Antibody variants against a Desulfovibrionaceae response regulator receiver protein

A methionine projects from a helix of the target, a response regulator receiver protein from Desulfovibrionaceae, in a nonpolar patch bordered by acidic loops. The binder is an antibody Fv. All structures and outcomes here are predictions, and none rests on measurement.

Target: MTSARVMIVEDEAITAMATGAMLKRLGHVVAASVSTGEAALEAFFRHAPDLVLMDIRLDGDMDGIETACRMRRESNVPVVFVTAYVDERTRRLAAEAGPLAFVAKPLDEYDLDALLGQLPEIQAR

Starting design: VH: DVQLQESGPSLVKPSQTLSLTCSVTGDSIIGDAWSWIRKFPGNRLEYMGFVYDPDDTYYNPSLKSRISITRDTSKNQYYLDLNSVTTEDTATYYCANTLRFYWGQGTLVTVSA VL: DIVLTQSPATLSVTPGNSVSLSCRASQSASAFLHWYQQKSHESPRLLIKYASQLASGIPSRFSGSGSGTDFTLSINSVETEDFGMYFCQQSKDINLTFGGGTKLEIK

Folding the sequences together gives this model.
């Protein structure tokens, strides 16, 4: 499968726009772009994405780690954390959600393409 | 290393169009957002906008229809056009990438008769 | 727009003392608030990104804290090279905004 349906969970507006444009340039689809953990959970079950790009810091009470943990309880869809917070404690907490990857901001097109290339059989997951 | 360098006129007359170029070296401008920011006398900074693809731009509402930000990927450059300038547009103009925190050196543009 | 209000406008300090600079947002910027230093005729220098992350090459006497609407830049034991303008910038909204600045000067 060469085109993935990707959900973006990001509350920094320019980053969300840039990530969406980058996905489209790579031939993928933005299934949803949301800015809170609560909106992310609703959109996740509605749109059934192939991949979630998740920031750890989000508006509201639920951060991206908790959001990913809740998604994991119901699904094996891969989650990639894309975050400014790359310290060891944050990495250890994020690992509990079983992410596909943990990537420092800023996410560039080369890195995103490499991550998406790791998903050759999205439905087999 | 990525470097941004502004170029263009240092003096522009009122009612003319201010046109600046940002030359980017050390990386491609493709797949990223590239911004213009200006600093007025008195140290006030104003975000002007960015360009990503021809269809993906953002312009500060305060500049309304006066601003255009474009790019030429074959030259690895992006551009600012600010129409109908007045003396209030006198500022130091920076090209920048705000996602990666890159800034050019800045170029002072004076608008004067 | 998210309006950023910096205080004080000017801060006079004797080298060796510690200071805190305030940036208050008119609505939540979450953690998308960055601090810059700018000296005369120079480009802005990133000090702190995402409220609390020290930028590469910045001395550890600089630190940032806060989220939402209240943000602080702290300089522990100010050195003579630290004087200049300091400003905050938010990237939460698509229309990025800057604070009016705090001038740090030698007392």
């Amino acid at each position: 499968m060469t085109s993935a349906r990707v959900m973006i969970v990001e509350d920094e507006a320019i980053t969300a726009m840039a990530t969406g444009a980058m996905l489209k340039r790579l031939g993928h689809v933005v299934a949803a772009s949301v800015s809170t953990g609560e909106a992310a959970l609703e959109a996740f079950f509605r749109h059934a994405p192939d991949l979630v790009l998740m920031d750890i810091r989000l508006d509201g009470d639920m951060d991206g780690i908790e959001t990913a943990c809740r998604m994991r309880r119901e699904s094996n869809v891969p989650v990639v954390f894309v975050t400014a917070y790359v310290d060891e404690r944050t990495r250890r907490l994020a690992a509990e959600a079983g992410p596909l990857a943990f990537v420092a901001k800023p996410l560039d097109e080369y890195d995103l393409d490499a991550l998406l290339g790791q998903l050759p059989e999205i439905q087999a997951r | 290393d990525v470097q941004l360098q502004e170029s263009g006129p240092s003096l522009v007359k009122p009612s003319q169009t201010l046109s600046l170029t940002c030359s980017v070296t050390g990386d491609s401008i493709i797949g990223d957002a590239w911004s213009w920011i200006r600093k007025f006398p008195g140290n006030r900074l104003e975000y002007m906008g960015f360009v990503y693809d021809p269809d993906d731009t953002y312009y500060n509402p305060s500049l309304k229809s006066r601003i255009s930000i474009t790019r030429d990927t074959s030259k690895n450059q992006y551009y600012l056009d600010l129409n109908s300038v007045t003396t209030e547009d006198t500022a130091t103009y920076y090209c920048a990438n705000t996602l990666r925190f890159y800034w050019g050196q800045g170029t002072l543009v004076t608008v004067s008769a | 727009d998210i309006v950023l209000t910096q205080s004080p406008a000017t801060l006079s300090v004797t080298p060796g003392n510690s200071v805190s600079l305030s940036c208050r947002a008119s609505q939540s910027a979450s953690a998308f608030l960055h601090w810059y230093q700018q000296k005369s005729h120079e480009s802005p220098r990133l000090l702190i990104k995402y409220a609390s992350q020290l930028a590469s090459g910045i001395p550890s006497r600089f630190s940032g804290s806060g989220s939402g609407t209240d943000f602080t830049l702290s300089i522990n034991s100010v050195e003579t090279e630290d004087f200049g303008m300091y400003f905050c910038q938010q990237s939460k909204d698509i229309n990025l905004t800057f604070g009016g600045g705090t001038k740090l000067e030698i007392k």

Numbering is sequential along each chain. Antibody residues are labelled heavy or light, and unlabelled residues belong to the target. Initially, heavy CDR-H2 covers the helix around Met17, while the light chain meets Asp11, Glu12, Asp59 and Ala84. Each variant derives from the incumbent, the best design so far.

Scoring of arginine in place of heavy Gly31 with tryptophan in place of heavy Arg100 puts predicted binding level with the incumbent. The CDR-H1 arginine reaches Glu109 and hydrogen-bonds to Tyr110, and the CDR-H3 tryptophan keeps the contact with Pro106. Heavy Tyr52 loses its hydrogen bond to the Met22 backbone, possibly offsetting the gains.

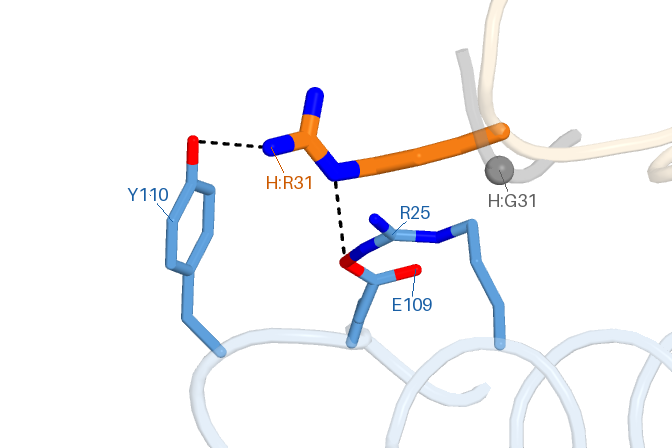
Arginine (orange) in place of heavy Gly31 (gray), near target Arg25, Glu109 and Tyr110 (blue). Dashes in these pictures mark polar contacts in a single prediction; only those that persist from model to model count as bonds in the text.

Our model suggests that asparagine in place of heavy Tyr52, with phenylalanine in place of light Tyr50, greatly hinders recognition. The original rings rest on Ala18 and Ala21, and on Ala84, respectively. No reliable pose emerges, though a small polar asparagine would plausibly cover the helix poorly.

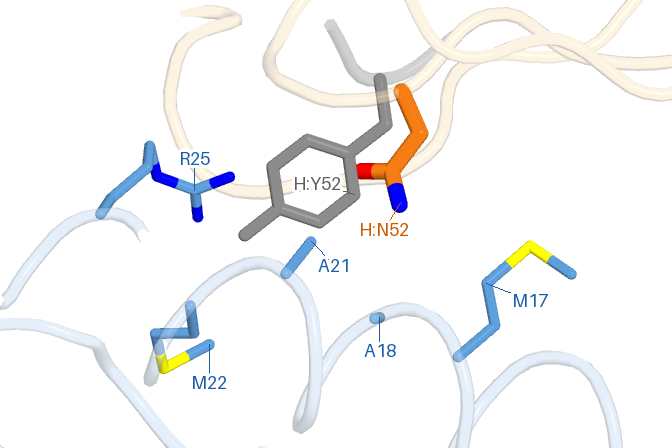
Asparagine in place of heavy Tyr52, near Ala18, Ala21 and Met22.

For predicted binding, tryptophan in place of heavy Arg100 with phenylalanine in place of light Asp93 is highly detrimental. The tryptophan still meets Pro106, and light position 93 only grazes Ala13 either way. Heavy Tyr52 again loses its hydrogen bond, while light Lys92 gains a salt bridge to Asp11. These changes do not explain so large a drop.

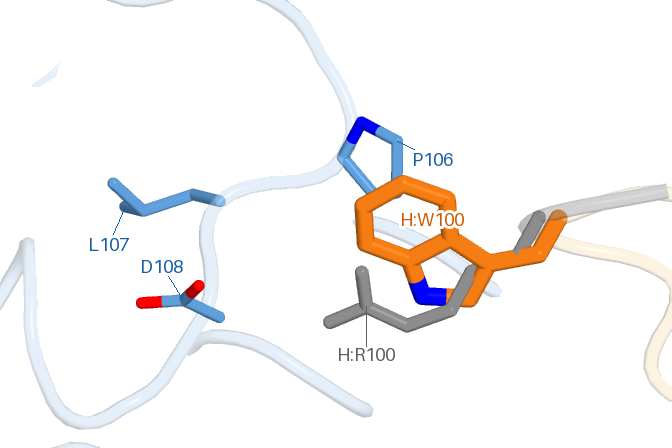
Tryptophan in place of heavy Arg100, near Pro106 and Asp108.

With valine in place of light Gln53 and histidine in place of light Ser91, the predicted interaction is severely undermined. The glutamine hydrogen-bonds to the Ala84 backbone and the serine to Glu12. Valine cannot make such a bond and histidine may crowd Glu12, but the complex is too uncertain to tell.

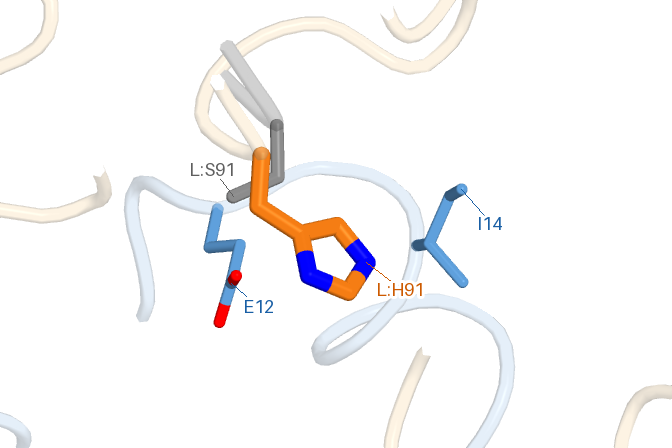
Histidine in place of light Ser91, near Glu12 and Ile14.

Scoring of tryptophan in place of heavy Tyr52 with arginine in place of light Ser28 puts predicted binding far below the incumbent. The serine lies at the fringe near Asp59, whereas the tyrosine sits directly on the helix, where a larger ring may not fit. The variant cannot be docked with confidence.

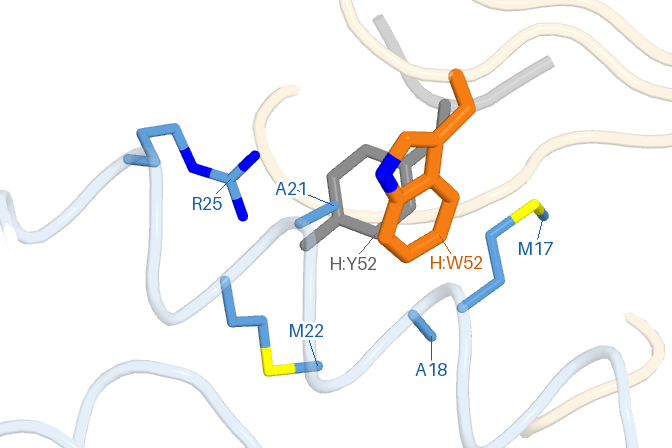
Tryptophan in place of heavy Tyr52, near Met17, Ala18 and Ala21.

Our model suggests that threonine in place of light Ala31, with leucine in place of light Phe32, enhances recognition. The threonine hydroxyl turns a glancing contact with Tyr85 into a hydrogen bond, and leucine preserves the packing on Asp11 and Glu12. Light Ser30 now bonds to Asp11 and joins light Lys92 against Asp59, although heavy Tyr52 loses its hydrogen bond. CDR-L1 seems to fit the polar loops better, and both mutations carry forward in the new incumbent.

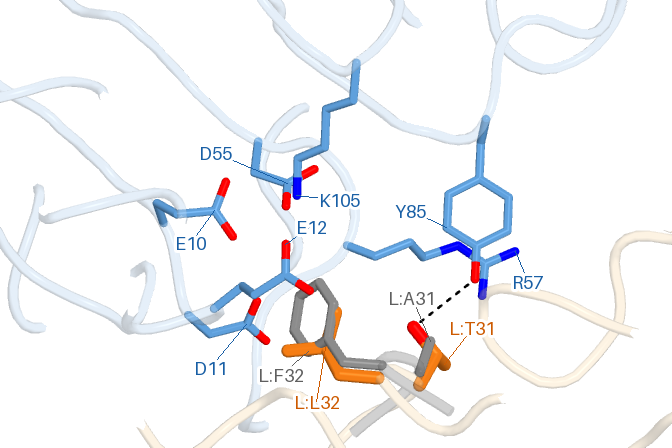
Threonine in place of light Ala31 and leucine in place of light Phe32, near Asp11, Glu12 and Tyr85.

For predicted binding, asparagine in place of heavy Asp56 with threonine in place of light Gln53 is neutral. The uncharged asparagine settles against Met17, while the shorter threonine gives up the bond to Ala84 and most contact with Tyr85. The effects may cancel, or both may be small.

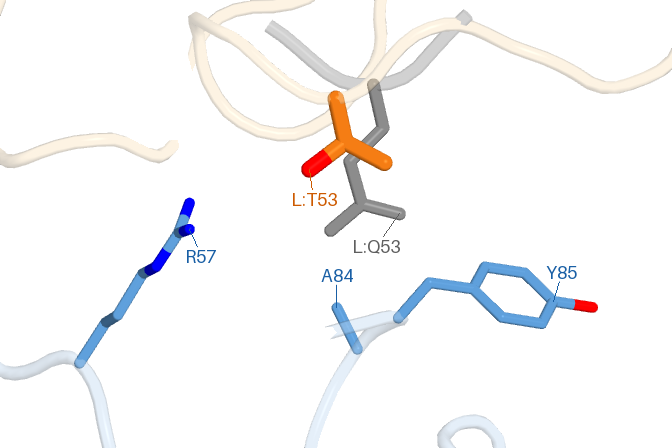
Threonine in place of light Gln53, near Ala84 and Tyr85.

With glutamate in place of heavy Asp56 and glutamine in place of light Tyr50, the predicted interaction is undermined. Glutamate reaches Met17 and Ala21 but brings charge to a nonpolar surface. Light position 50 loses its packing on Ala84 and its backbone hydrogen bond to Tyr85, and light Gln53 releases Ala84. The ring may therefore anchor CDR-L2.

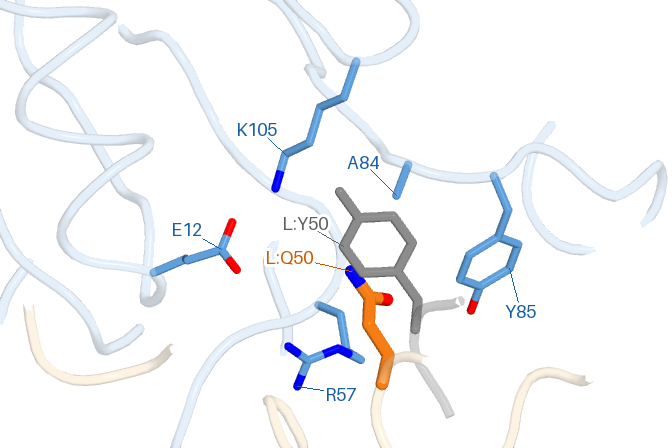
Glutamine in place of light Tyr50, near Arg57, Ala84 and Tyr85.

Scoring of serine in place of heavy Asp56, histidine in place of light Leu32 and leucine in place of light Tyr50 puts predicted binding below the incumbent. The serine remains peripheral and the histidine adds a hydrogen bond to Asp11. Leucine hardly reaches Ala84, however, and the CDR-L2 hydrogen bonds disappear, as does the salt bridge from heavy Asp53 to Arg25. Hydrophobicity alone apparently cannot substitute for the ring.

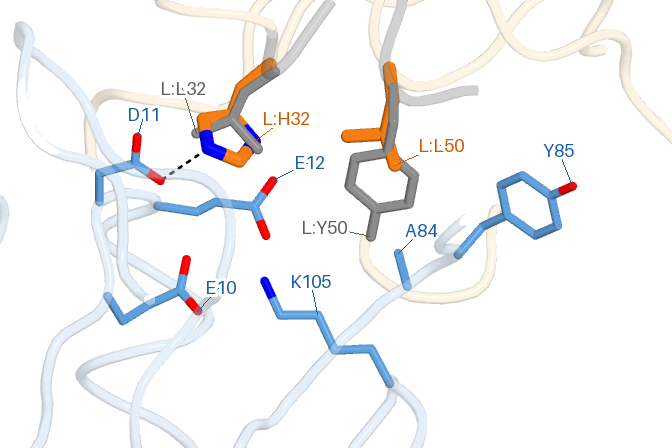
Histidine in place of light Leu32 and leucine in place of light Tyr50, near Asp11 and Ala84.

Our model suggests that phenylalanine in place of heavy Tyr52, with leucine in place of light Asn95, leaves recognition about unchanged. The ring keeps Met17, Ala18 and Ala21 but loses Arg25, so the hydroxyl appears dispensable. Light position 95 makes no lasting contact in either form.

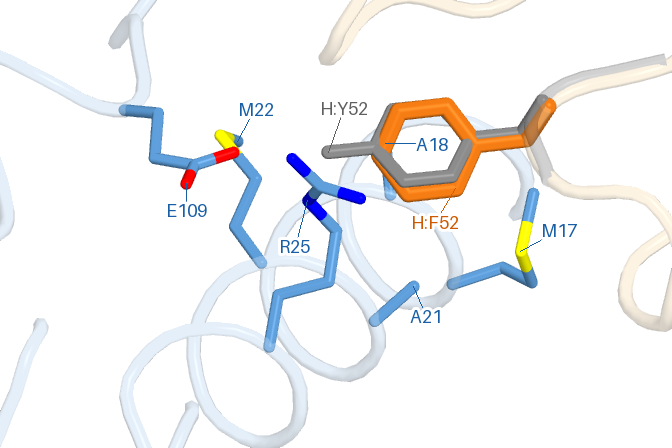
Phenylalanine in place of heavy Tyr52, near Met17, Ala21 and Arg25.

For predicted binding, isoleucine in place of both heavy Asp53 and heavy Asp56, with methionine in place of light Lys92, is highly detrimental. The mutations remove the charges that pair heavy Asp53 with Arg25 and light Lys92 with Asp59. This may explain the drop, but no dependable pose is available to confirm it.

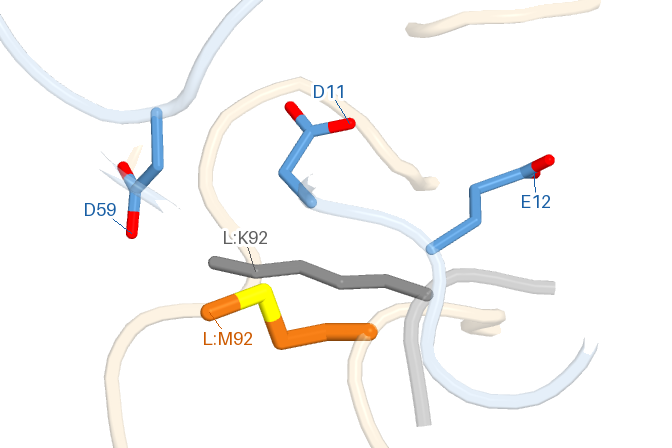
Methionine in place of light Lys92, near Asp11 and Asp59.

With tryptophan in place of both heavy Tyr52 and light Gln53, and glutamine in place of light Ser30, the predicted interaction is severely undermined. Larger side chains replace residues fitted against the helix, Ala84 and Asp11, respectively. Crowding is a plausible cause, although the binding mode remains unresolved.

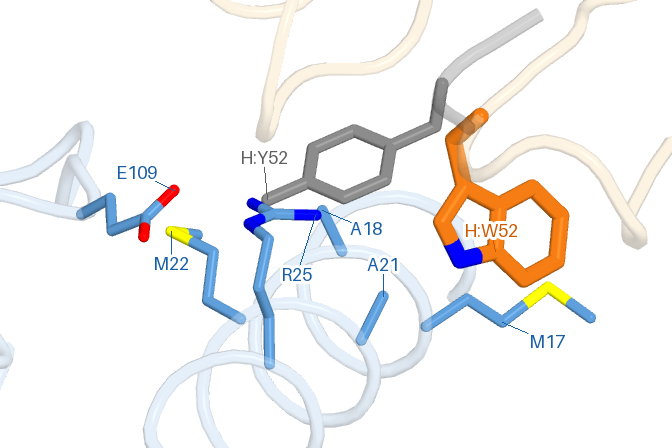
Tryptophan in place of heavy Tyr52, near Ala18, Met22 and Arg25.

Scoring of arginine in place of light Tyr50 with valine in place of light Gln53 puts predicted binding below the incumbent. The flexible arginine only brushes Ala84, and valine has no stable contact. Heavy Leu99 and heavy Arg100 also release Thr15 and Pro106, suggesting that loosening CDR-L2 affects the heavy chain too.

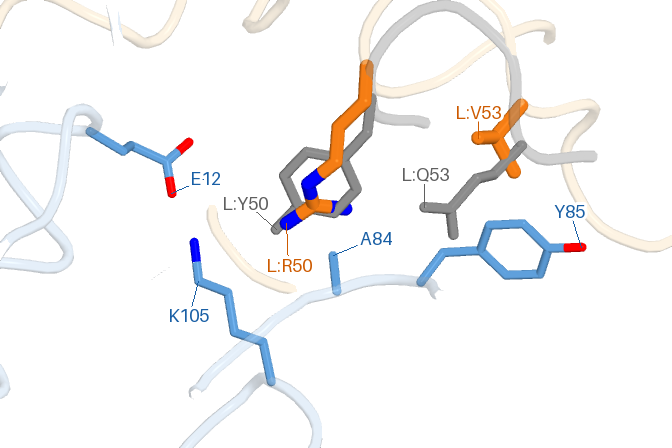
Arginine in place of light Tyr50 and valine in place of light Gln53, near Ala84 and Tyr85.

Our model suggests that arginine in place of both light Tyr50 and light Lys92, with aspartate in place of light Ser91, greatly hinders recognition. No convincing pose is found. Light position 92 keeps its charge, but the ring over Ala84 is gone, and aspartate would probably repel Glu12, the serine's hydrogen-bond partner.

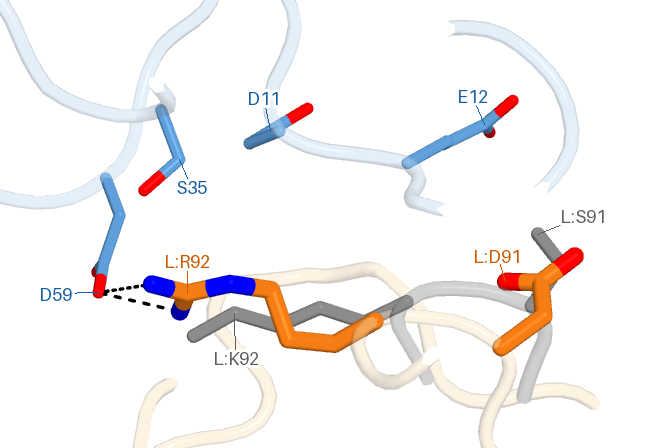
Arginine in place of light Lys92 and aspartate in place of light Ser91, near Glu12 and Asp59.

For predicted binding, tyrosine in place of heavy Phe50, isoleucine in place of heavy Arg100 and lysine in place of light Ser91 are together highly detrimental. The tyrosine keeps Ile14 but loses Met17, and isoleucine retains Pro106. Lysine forms a salt bridge with Glu12, yet the antibody shifts and light Gln53 loses its bond to Ala84. The added hydroxyl or the long lysine may disturb a close fit.

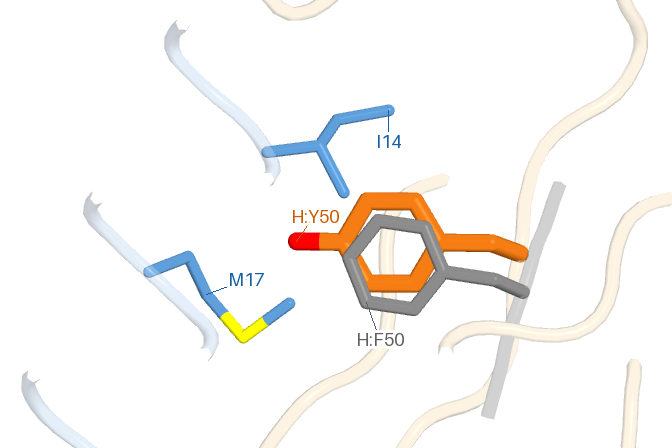
Tyrosine in place of heavy Phe50, near Ile14 and Met17.

With alanine in place of heavy Gly31, phenylalanine in place of heavy Tyr52 and asparagine in place of heavy Asp56, the predicted interaction is reinforced. The alanine methyl packs against Arg25 and Glu109, the ring adds Met22 to its helix contacts, and asparagine meets Met17. Light Ile94 regains Ala13, while heavy Asp53 loses its salt bridge. The phenylalanine and asparagine each appeared in neutral variants, so the gain may reflect the alanine or the combination. All three carry forward.

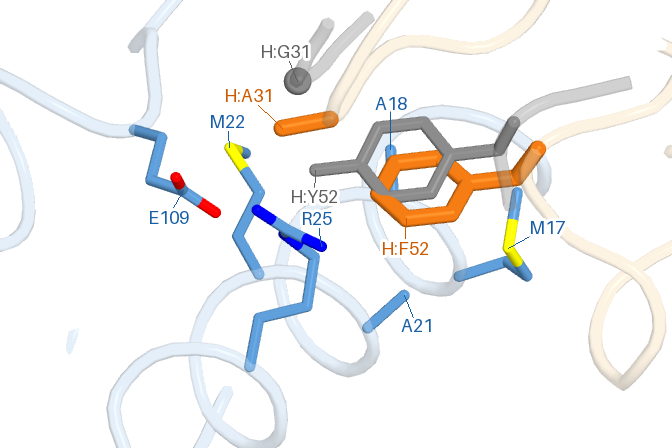
Phenylalanine in place of heavy Tyr52 and alanine in place of heavy Gly31, near Met22, Arg25 and Glu109.

This variant is the best overall, with a confidently modelled interface and predicted binding far better than the starting design's. It carries heavy Ala31, heavy Phe52, heavy Asn56, light Thr31 and light Leu32.

Final design: VH: DVQLQESGPSLVKPSQTLSLTCSVTGDSIIADAWSWIRKFPGNRLEYMGFVFDPDNTYYNPSLKSRISITRDTSKNQYYLDLNSVTTEDTATYYCANTLRFYWGQGTLVTVSA VL: DIVLTQSPATLSVTPGNSVSLSCRASQSASTLLHWYQQKSHESPRLLIKYASQLASGIPSRFSGSGSGTDFTLSINSVETEDFGMYFCQQSKDINLTFGGGTKLEIK

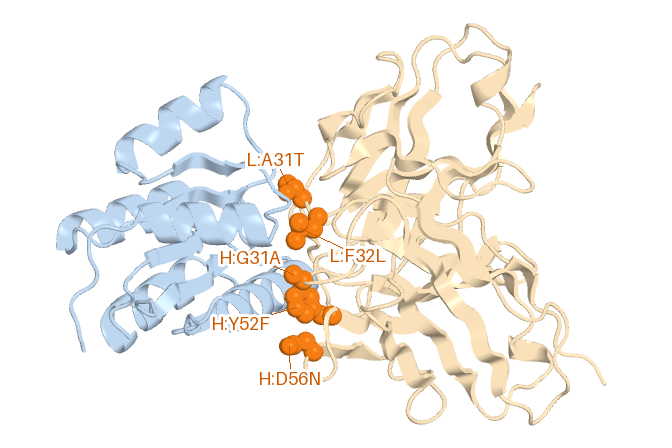
The final complex, with the target pale blue, the binder pale orange and side chains that differ from the start as orange spheres.

The predictions favor close, uncharged packing on the helix: phenylalanines at heavy 50 and 52 over Ile14 through Met22, flanked by alanine at heavy 31 and asparagine at heavy 56. On the loops they favor small hydroxyl residues at light 30, 31 and 91 for Asp11, Tyr85 and Glu12, leucine at light 32, lysine at light 92 for Asp59, and tyrosine at light 50 over Ala84.

They disfavor replacing light Tyr50, enlarging or charging light Ser91, and putting tryptophan or asparagine at heavy 52. Extra salt bridges do not ensure better predicted binding. Because every variant combines mutations, these preferences for single positions remain inferences.